# Side-chain changes in a minibinder against Brevibacillus YlqD

The target was the YlqD protein from Brevibacillus: MISIERLVHVKVVLTEKTKTILREEYERKAQYVHMELEQWRFQRKKILAEAEKRGSEGVRLAQERLDQEEGTLREKLELISLQLEQVERLPLESELHQQTLKSQIEMEVGDRWNEKMADAEIIIRDGIVIEIRQGGKSL

The starting design was a minibinder of 72 residues: NDDDDIEVELEISIEKIGKKYFVNTAAYIEKKTDDGADLIFESANIITADKKKAERFIKLFKRQVERVVKSL

Structure prediction before any mutation:
Amino acid sequence: MISIERLVHVKVVLTEKTKTILREEYERKAQYVHMELEQWRFQRKKILAEAEKRGSEGVRLAQERLDQEEGTLREKLELISLQLEQVERLPLESELHQQTLKSQIEMEVGDRWNEKMADAEIIIRDGIVIEIRQGGKSL
Amino acid sequence: NDDDDIEVELEISIEKIGKKYFVNTAAYIEKKTDDGADLIFESANIITADKKKAERFIKLFKRQVERVVKSL
Repeated sequence: MISIERLVHVKVVLTEKTKTILREEYERKAQYVHMELEQWRFQRKKILAEAEKRGSEGVRLAQERLDQEEGTLREKLELISLQLEQVERLPLESELHQQTLKSQIEMEVGDRWNEKMADAEIIIRDGIVIEIRQGGKSL
Repeated sequence: NDDDDIEVELEISIEKIGKKYFVNTAAYIEKKTDDGADLIFESANIITADKKKAERFIKLFKRQVERVVKSL
């Protein structure tokens, strides 16, 4: 008998309770990015003031860099916004991928290779494991 | 170098059912440490009839994973 590693995908059923939790989580993430933008706005002012000492070429180069970095934060917000939209529109009882784990399984002579090595799925509803699957089959 | 200690596995699935695209994205990010590994998991999904929005979503997710890796 030998121990072999395989993947386990954890999925959460979208209930009204889970939908509320996800909405609140994405809203908190968006608030954090808004706070990053405020902190960045302060740093932007300092950078531009220093660049003005070097003339118009220095200001132009600084603005280009600052716009790029602001764009990164806006992309973070865009991703969060798409996820919030999805939480509101996703049909209830959908299975959402939450995380992937690694687990050890015991392999013995006589085991069916494809069945034993197939990825497993753990389905959680409101904090309770309600189903375990392997290769798409409920165990 | 921090990049040498970091492994990223991206899982992206897109399935068209009727007129809608079901997009599931996930990233498993592993940073080696003295005692083992620090694990970060990022995931997101979207259902949309707009193929360009589905593609934009995937692009944004990949960039978010890149930013997480750079922050390590």

The site combined a helical stretch of the target with a neighbouring strand. The binder's helix and third strand covered target Leu79 and Leu82, while its basic side chains paired with target Glu75, Glu78 and Glu85. All structures and binding effects described here were computed, and none was measured.

## 1. Lys53 to Phe

Lys53, on the binder's helix, lay against target Leu82 and formed a salt bridge with target Glu85, close to the like charge of target Arg89. For the Phe53 mutant, the predicted strength of binding shrank sharply. No reliable pose emerged, but the salt bridge was probably worth more than any relief from repulsion.

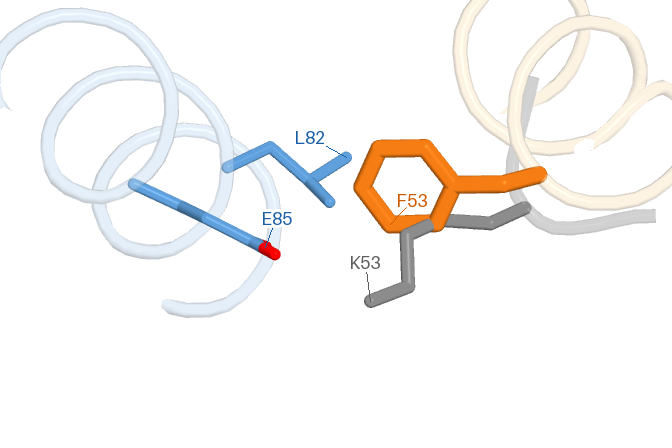
Binder Lys53 to Phe, with the old side chain in gray, the new one in orange, and target Leu82 and Glu85 in blue. These views use one predicted model apiece and draw its polar contacts as dashes; the text goes by what most predictions agree on, which may be fewer bonds.

## 2. Gln64 to Met

Further along the binder's helix, Gln64 rested on target Leu79. When the binder acquired Met here, the modelled complex became less stable. Methionine might seem a natural partner for leucine, but the pose was too uncertain to explain the loss.

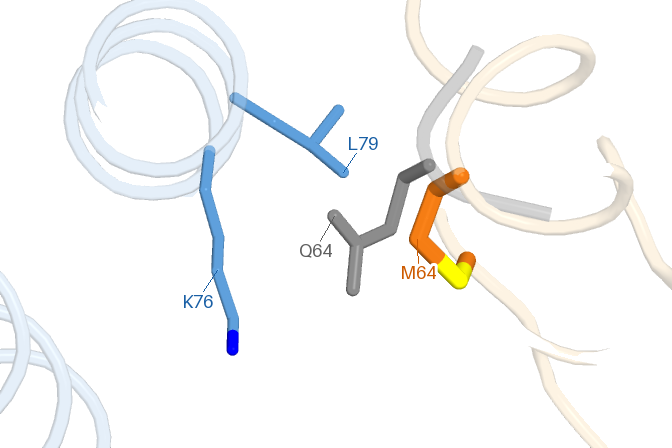
Binder Gln64 to Met, beside target Lys76 and Leu79.

## 3. Asn45 to Met

Asn45, in the binder's third strand, only grazed target Gln86 and Leu96. The binder with Met45 was predicted to match the working design, still the starting sequence, and was set aside. The methionine reached target Leu90, a hydrophobic contact that apparently added little.

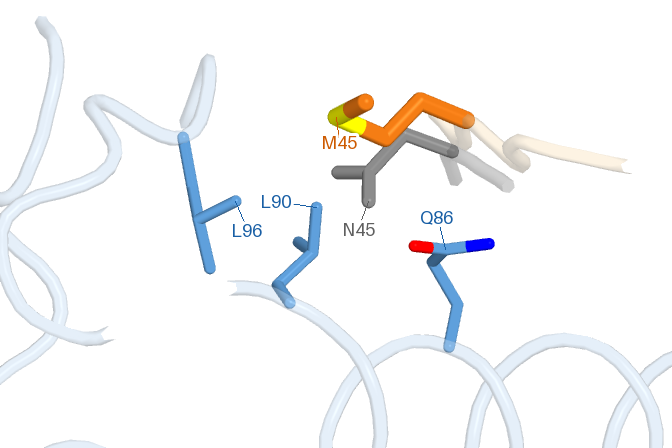
Binder Asn45 to Met, with target Gln86, Leu90 and Leu96.

## 4. Ile46 to Val

The next binder residue, Ile46, packed against target Leu82. With Val in its place, the binder was expected to bind less readily. Valine contacted target Gln86 and made a backbone hydrogen bond to it, but lost the leucine contact, suggesting that the shorter side chain lacked the necessary reach.

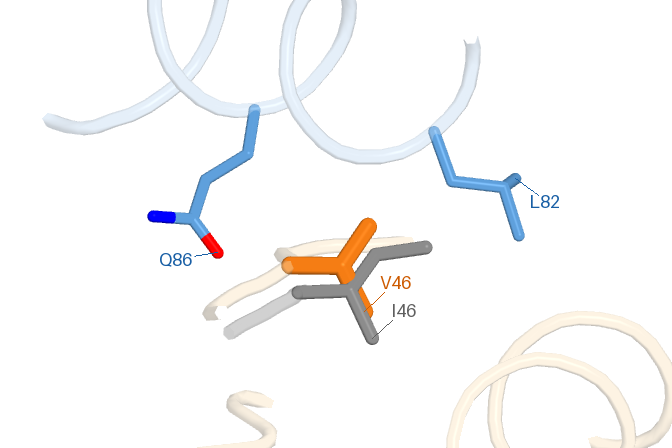
Binder Ile46 to Val, near target Leu82 and Gln86.

## 5. Tyr28 to Phe

Tyr28, in the binder's second strand, had no lasting contact with the target. On its change to Phe, predicted binding went up, and this mutant became the working design. The ring settled against target Leu7, Thr100, Leu101 and Lys102, and binder Asn45 gained contact with target His97. Removing the hydroxyl, which is costly to bury without a partner, probably let the ring occupy this patch.

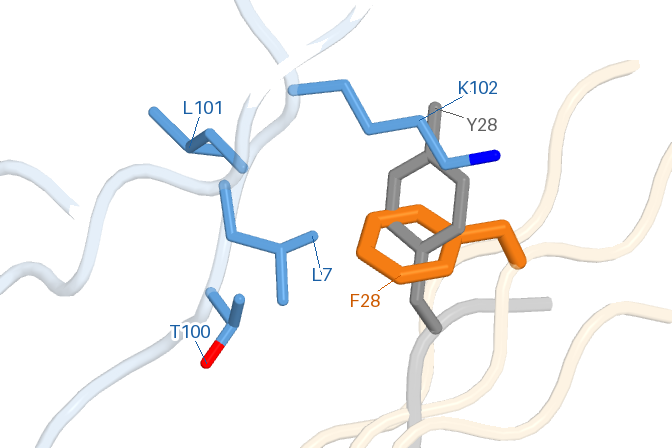
Binder Tyr28 to Phe, with target Leu7, Thr100, Leu101 and Lys102.

## 6. Asn45 to Gly

Binder Asn45 now hydrogen-bonded to target Gln86 through both backbone and side chain, and lay against target His97 while bonding to its backbone. For the Gly45 mutant, the computed strength of binding grew, and the change was carried forward with Phe28.

Glycine kept the backbone bond to target Gln86. Binder Asn24 gained a hydrogen bond to target His97, binder Ser43 bonded to the backbone of target Thr100, and binder Phe57 contacted target Gln83. Removing the side chain may have allowed the surrounding surfaces to fit more closely.

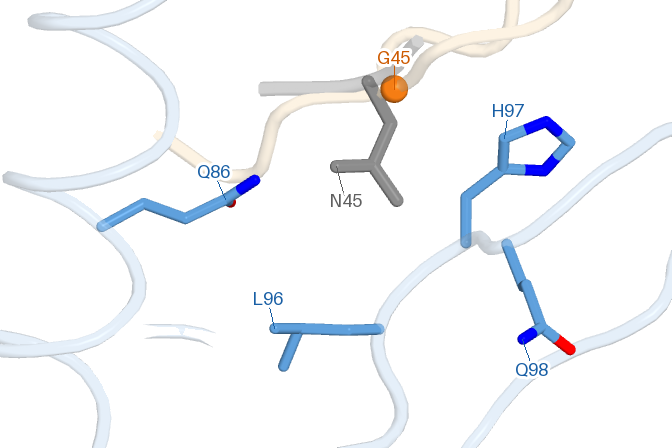
Binder Asn45 to Gly, with target Gln86, Leu96, His97 and Gln98.

## 7. Ile46 to Leu

In the working design, Ile46 only brushed target Leu82, Gln83 and Gln86. Once the binder acquired Leu, the modelled complex was about as stable as before, so Ile was retained. Leucine packed more fully against target Leu82 and Gln86 and, unlike valine, seemed long enough to stand in for isoleucine.

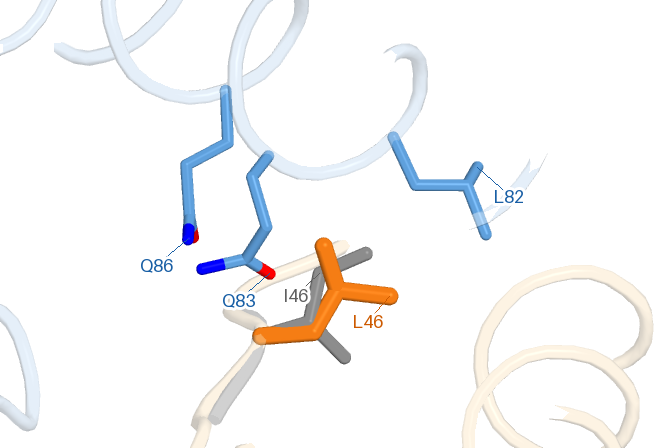
Binder Ile46 to Leu, beside target Leu82, Gln83 and Gln86.

## 8. Ala44 to Phe

Ala44, in the binder's third strand, lightly touched target Gln83 and His97. The binder with Phe44 was predicted to underperform the working design by a wide margin. The ring reached target Tyr26, Gln83, Gln86 and Val87, but binder Asn24 lost target His97 and binder Glu11 lost target Leu7. The added bulk probably disturbed the fit of the sheet, despite new contacts elsewhere.

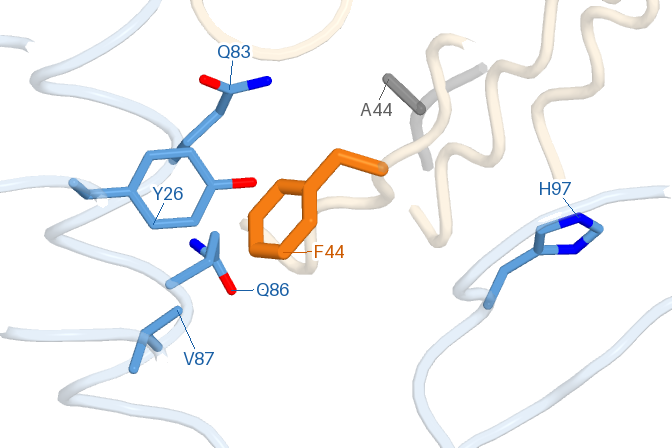
Binder Ala44 to Phe, among target Tyr26, Gln83, Gln86, Val87 and His97.

## 9. Glu9 to Lys, Glu11 to Ile, Phe28 to Leu and Phe57 to Leu

Binder Glu9 formed a salt bridge with target Lys102, and binder Glu11 touched target Leu7. Of the binder's rings, Phe28 covered target Leu7, Thr100 and Lys102, and Phe57 covered target Leu79, Leu82 and Gln83. Carrying all four changes, the binder was expected to bind far less readily.

The pose shifted, leaving binder Lys9 and Ile11 without steady partners. Binder Leu28 kept target Leu7 and Thr100, and binder Leu57 kept only target Leu82. Charge reversal and reduced packing were both plausible causes, but could not be separated.

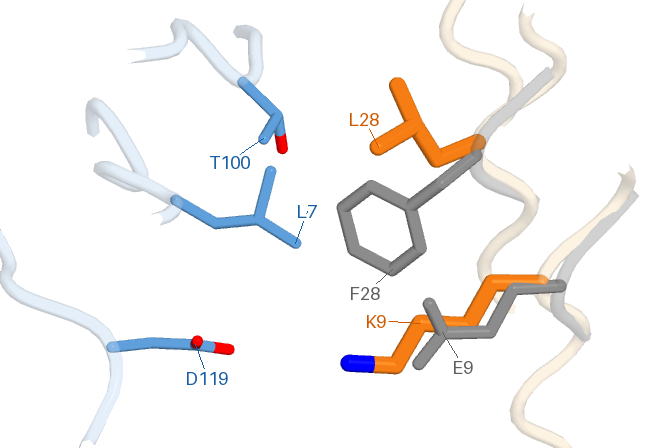
Binder Phe28 to Leu and Glu9 to Lys, with the old binder laid onto the new pose, near target Leu7, Thr100 and Asp119.

## 10. Ser43 to Asn

Ser43, in the binder's third strand, touched target Gln99 and hydrogen-bonded to the backbone of target Thr100. On its change to Asn, predicted binding went down steeply. Asparagine lay against target Gln98 instead, while binder Asn24 and Ala26 lost target His97 and Thr100, respectively. The longer amide probably could not reproduce the hydroxyl's close bond.

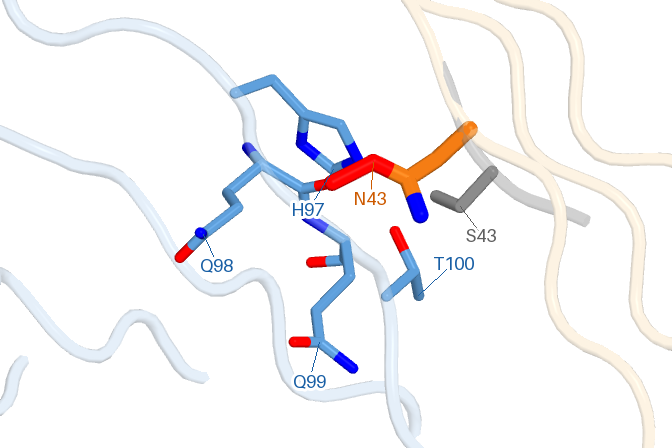
Binder Ser43 to Asn, alongside target His97, Gln98, Gln99 and Thr100.

## 11. Gln64 to Leu

Binder Gln64 by now made only glancing contact with target Lys76 and Leu79. For the Leu64 mutant, the predicted strength of binding persisted, and the change was not kept. Leucine packed against target Leu79, and binder Ile46 against target Gln86. Together with the earlier methionine, this suggested that hydrophobicity at position 64 offered little.

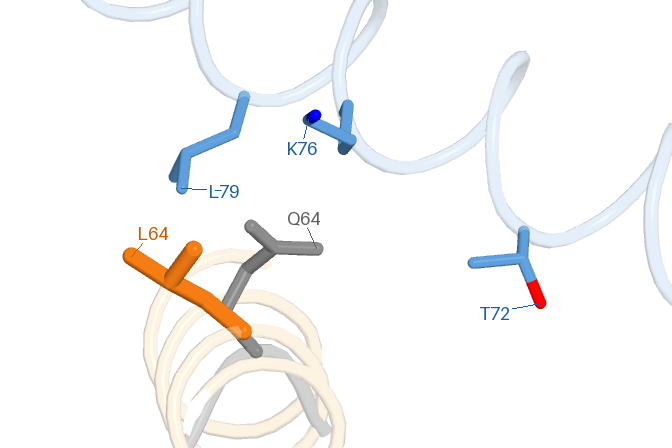
Binder Gln64 to Leu, with target Thr72, Lys76 and Leu79.

## 12. Ala44 to Leu, Gly45 to Thr, Ile46 to Leu and Arg63 to Lys

Binder Ala44 and Ile46 skimmed the target around its Gln83, binder Gly45 bonded to target Gln86, and Arg63 on the binder's helix paired with target Glu75. When the binder acquired these four changes, the modelled complex became less stable.

Binder Leu44 reached target Leu79 and Gln83, and binder Thr45 made backbone bonds to target Gln83 and Gln86. The binder's Leu46 remained loosely engaged and its Lys63 kept the salt bridge, but its Asn24 and Ser43 lost their hydrogen bonds. Crowding at positions 44 and 45 was a possible cause, although neither change was isolated.

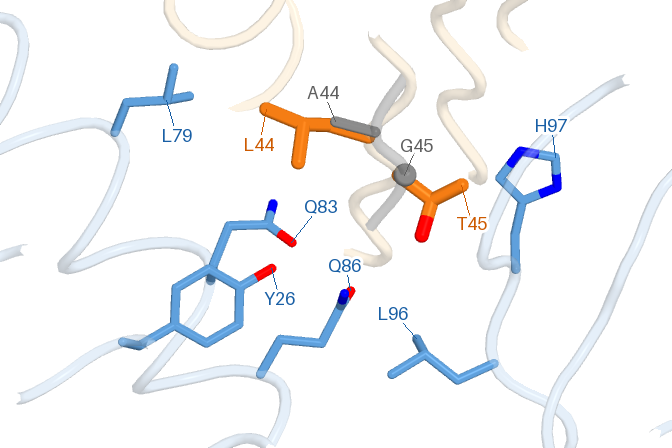
Binder Gly45 to Thr and Ala44 to Leu, among target Tyr26, Leu79, Gln83, Gln86, Leu96 and His97.

## 13. Phe28 to Trp, Gly45 to Asn, Arg56 to Lys and Arg67 to Lys

Binder Phe28 covered target Leu7, Thr100 and Lys102, and binder Gly45 bonded to target Gln86. On the binder's helix, Arg56 paired with target Glu78 and Arg67 touched target Thr72. The combined mutant was predicted to fall far short of the working design.

Binder Trp28 missed target Leu7, and binder Asn45 recovered its earlier contacts while binder Asn24 lost its bond to target His97. Both lysines preserved the arginines' contacts, with binder Lys67 adding a salt bridge to target Glu69. Reversing the favourable glycine change probably contributed, though its share was unknown.

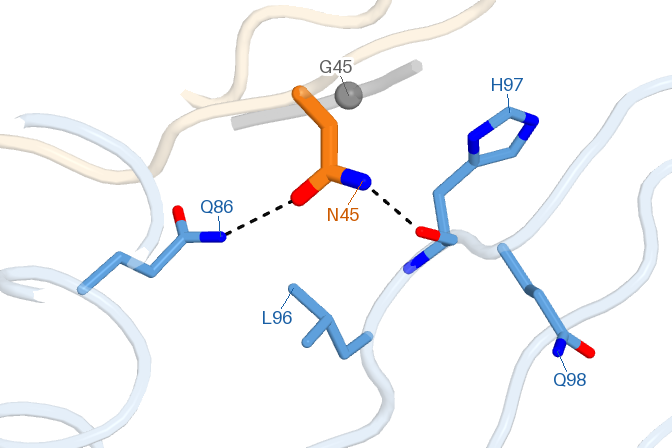
Binder Gly45 to Asn, with target Gln86, Leu96, His97 and Gln98.

## 14. Glu9 to Tyr

Glu9, in the binder's first strand, formed a salt bridge with target Lys102. With Tyr there, the binder was expected to bind much less readily. Tyrosine lay on target Leu7, which binder Glu11 no longer touched, and binder Asn24 lost target His97. The ring apparently could not compensate for the charge pair and these other contacts.

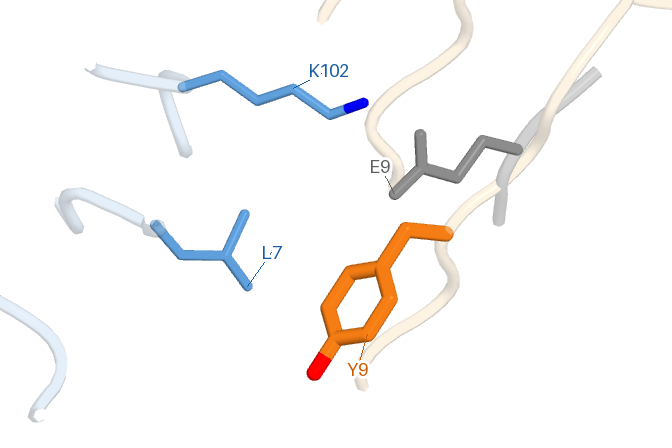
Binder Glu9 to Tyr, near target Leu7 and Lys102.

## 15. Ile14 to Phe

Ile14, also in the binder's first strand, made no persistent target contact. On its change to Phe, predicted binding stayed put, and the working design was unchanged. The ring likewise found no partner, which probably explained the indifference.

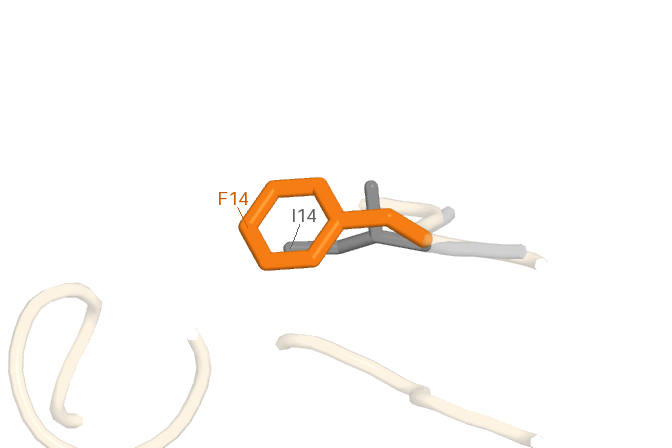
Binder Ile14 to Phe, with no target residue near enough to be drawn.

## 16. Ile14 to Phe, Phe41 to Ile, Ile46 to Leu and Phe61 to Trp

The binder's Ile14, third-strand Phe41 and helical Phe61 lacked steady target contacts, while its Ile46 grazed target Leu82, Gln83 and Gln86. When the binder acquired all four changes, the modelled complex became more stable, and they were kept.

Binder Leu46 packed against target Leu82 and Gln86, binder Ile41 and Trp61 brushed target Thr100 and Leu79, respectively, and binder Phe14 remained unengaged. Binder Gly45 gained a backbone bond to target His97, and binder Ser43 and Lys53 added packing. Against this, binder Asn24 lost target His97 and binder Phe28 lost target Thr100. The changes at 14 and 46 had each been neutral alone, so the gain presumably involved the other two or the combination.

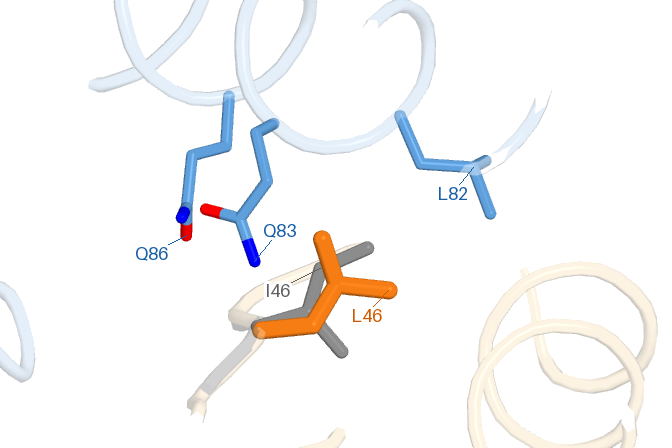
Binder Ile46 to Leu, with target Leu82, Gln83 and Gln86.

## What the target favoured

Mutant 16 was the best design overall, with predicted binding far better than at the start. It carried Phe14, Phe28, Ile41, Gly45, Leu46 and Trp61.

Its sequence was: NDDDDIEVELEISFEKIGKKYFVNTAAFIEKKTDDGADLIIESAGLITADKKKAERFIKLWKRQVERVVKSL

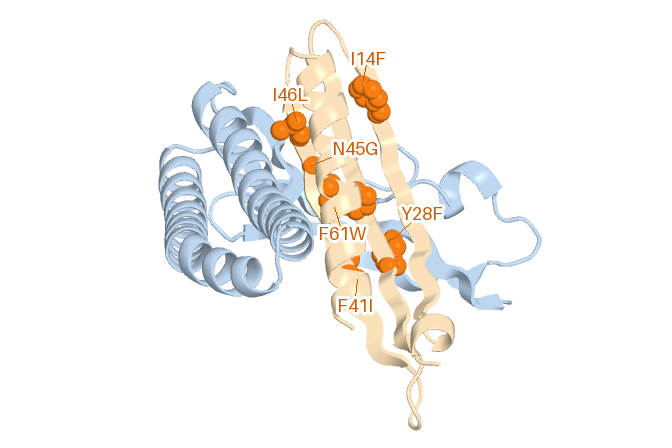
The final complex, with the target in pale blue, the binder in pale orange and side chains differing from the start as orange spheres.

Against the target's helix, the predictions favoured a hydrophobic centre with a basic rim. Binder Leu46, Phe57 and Leu60 together covered target Leu79 and Leu82, and binder Ile47 met target Leu90. Binder Lys53 paired with target Glu85, binder Arg56 with target Glu78, and binder Arg63 and Arg67 with target Glu75. Of these positions, only 46 and 53 were tested singly.

In the binder's sheet, the predictions favoured Phe at 28 beside target Leu7, an acidic residue at 9 opposite target Lys102, and the small run of Ser43, Ala44 and Gly45, followed by Ile or Leu. They argued against enlarging positions 43 and 44, restoring Asn at 45, shortening 46, or trading the salt bridges at 9 and 53 for aromatic rings.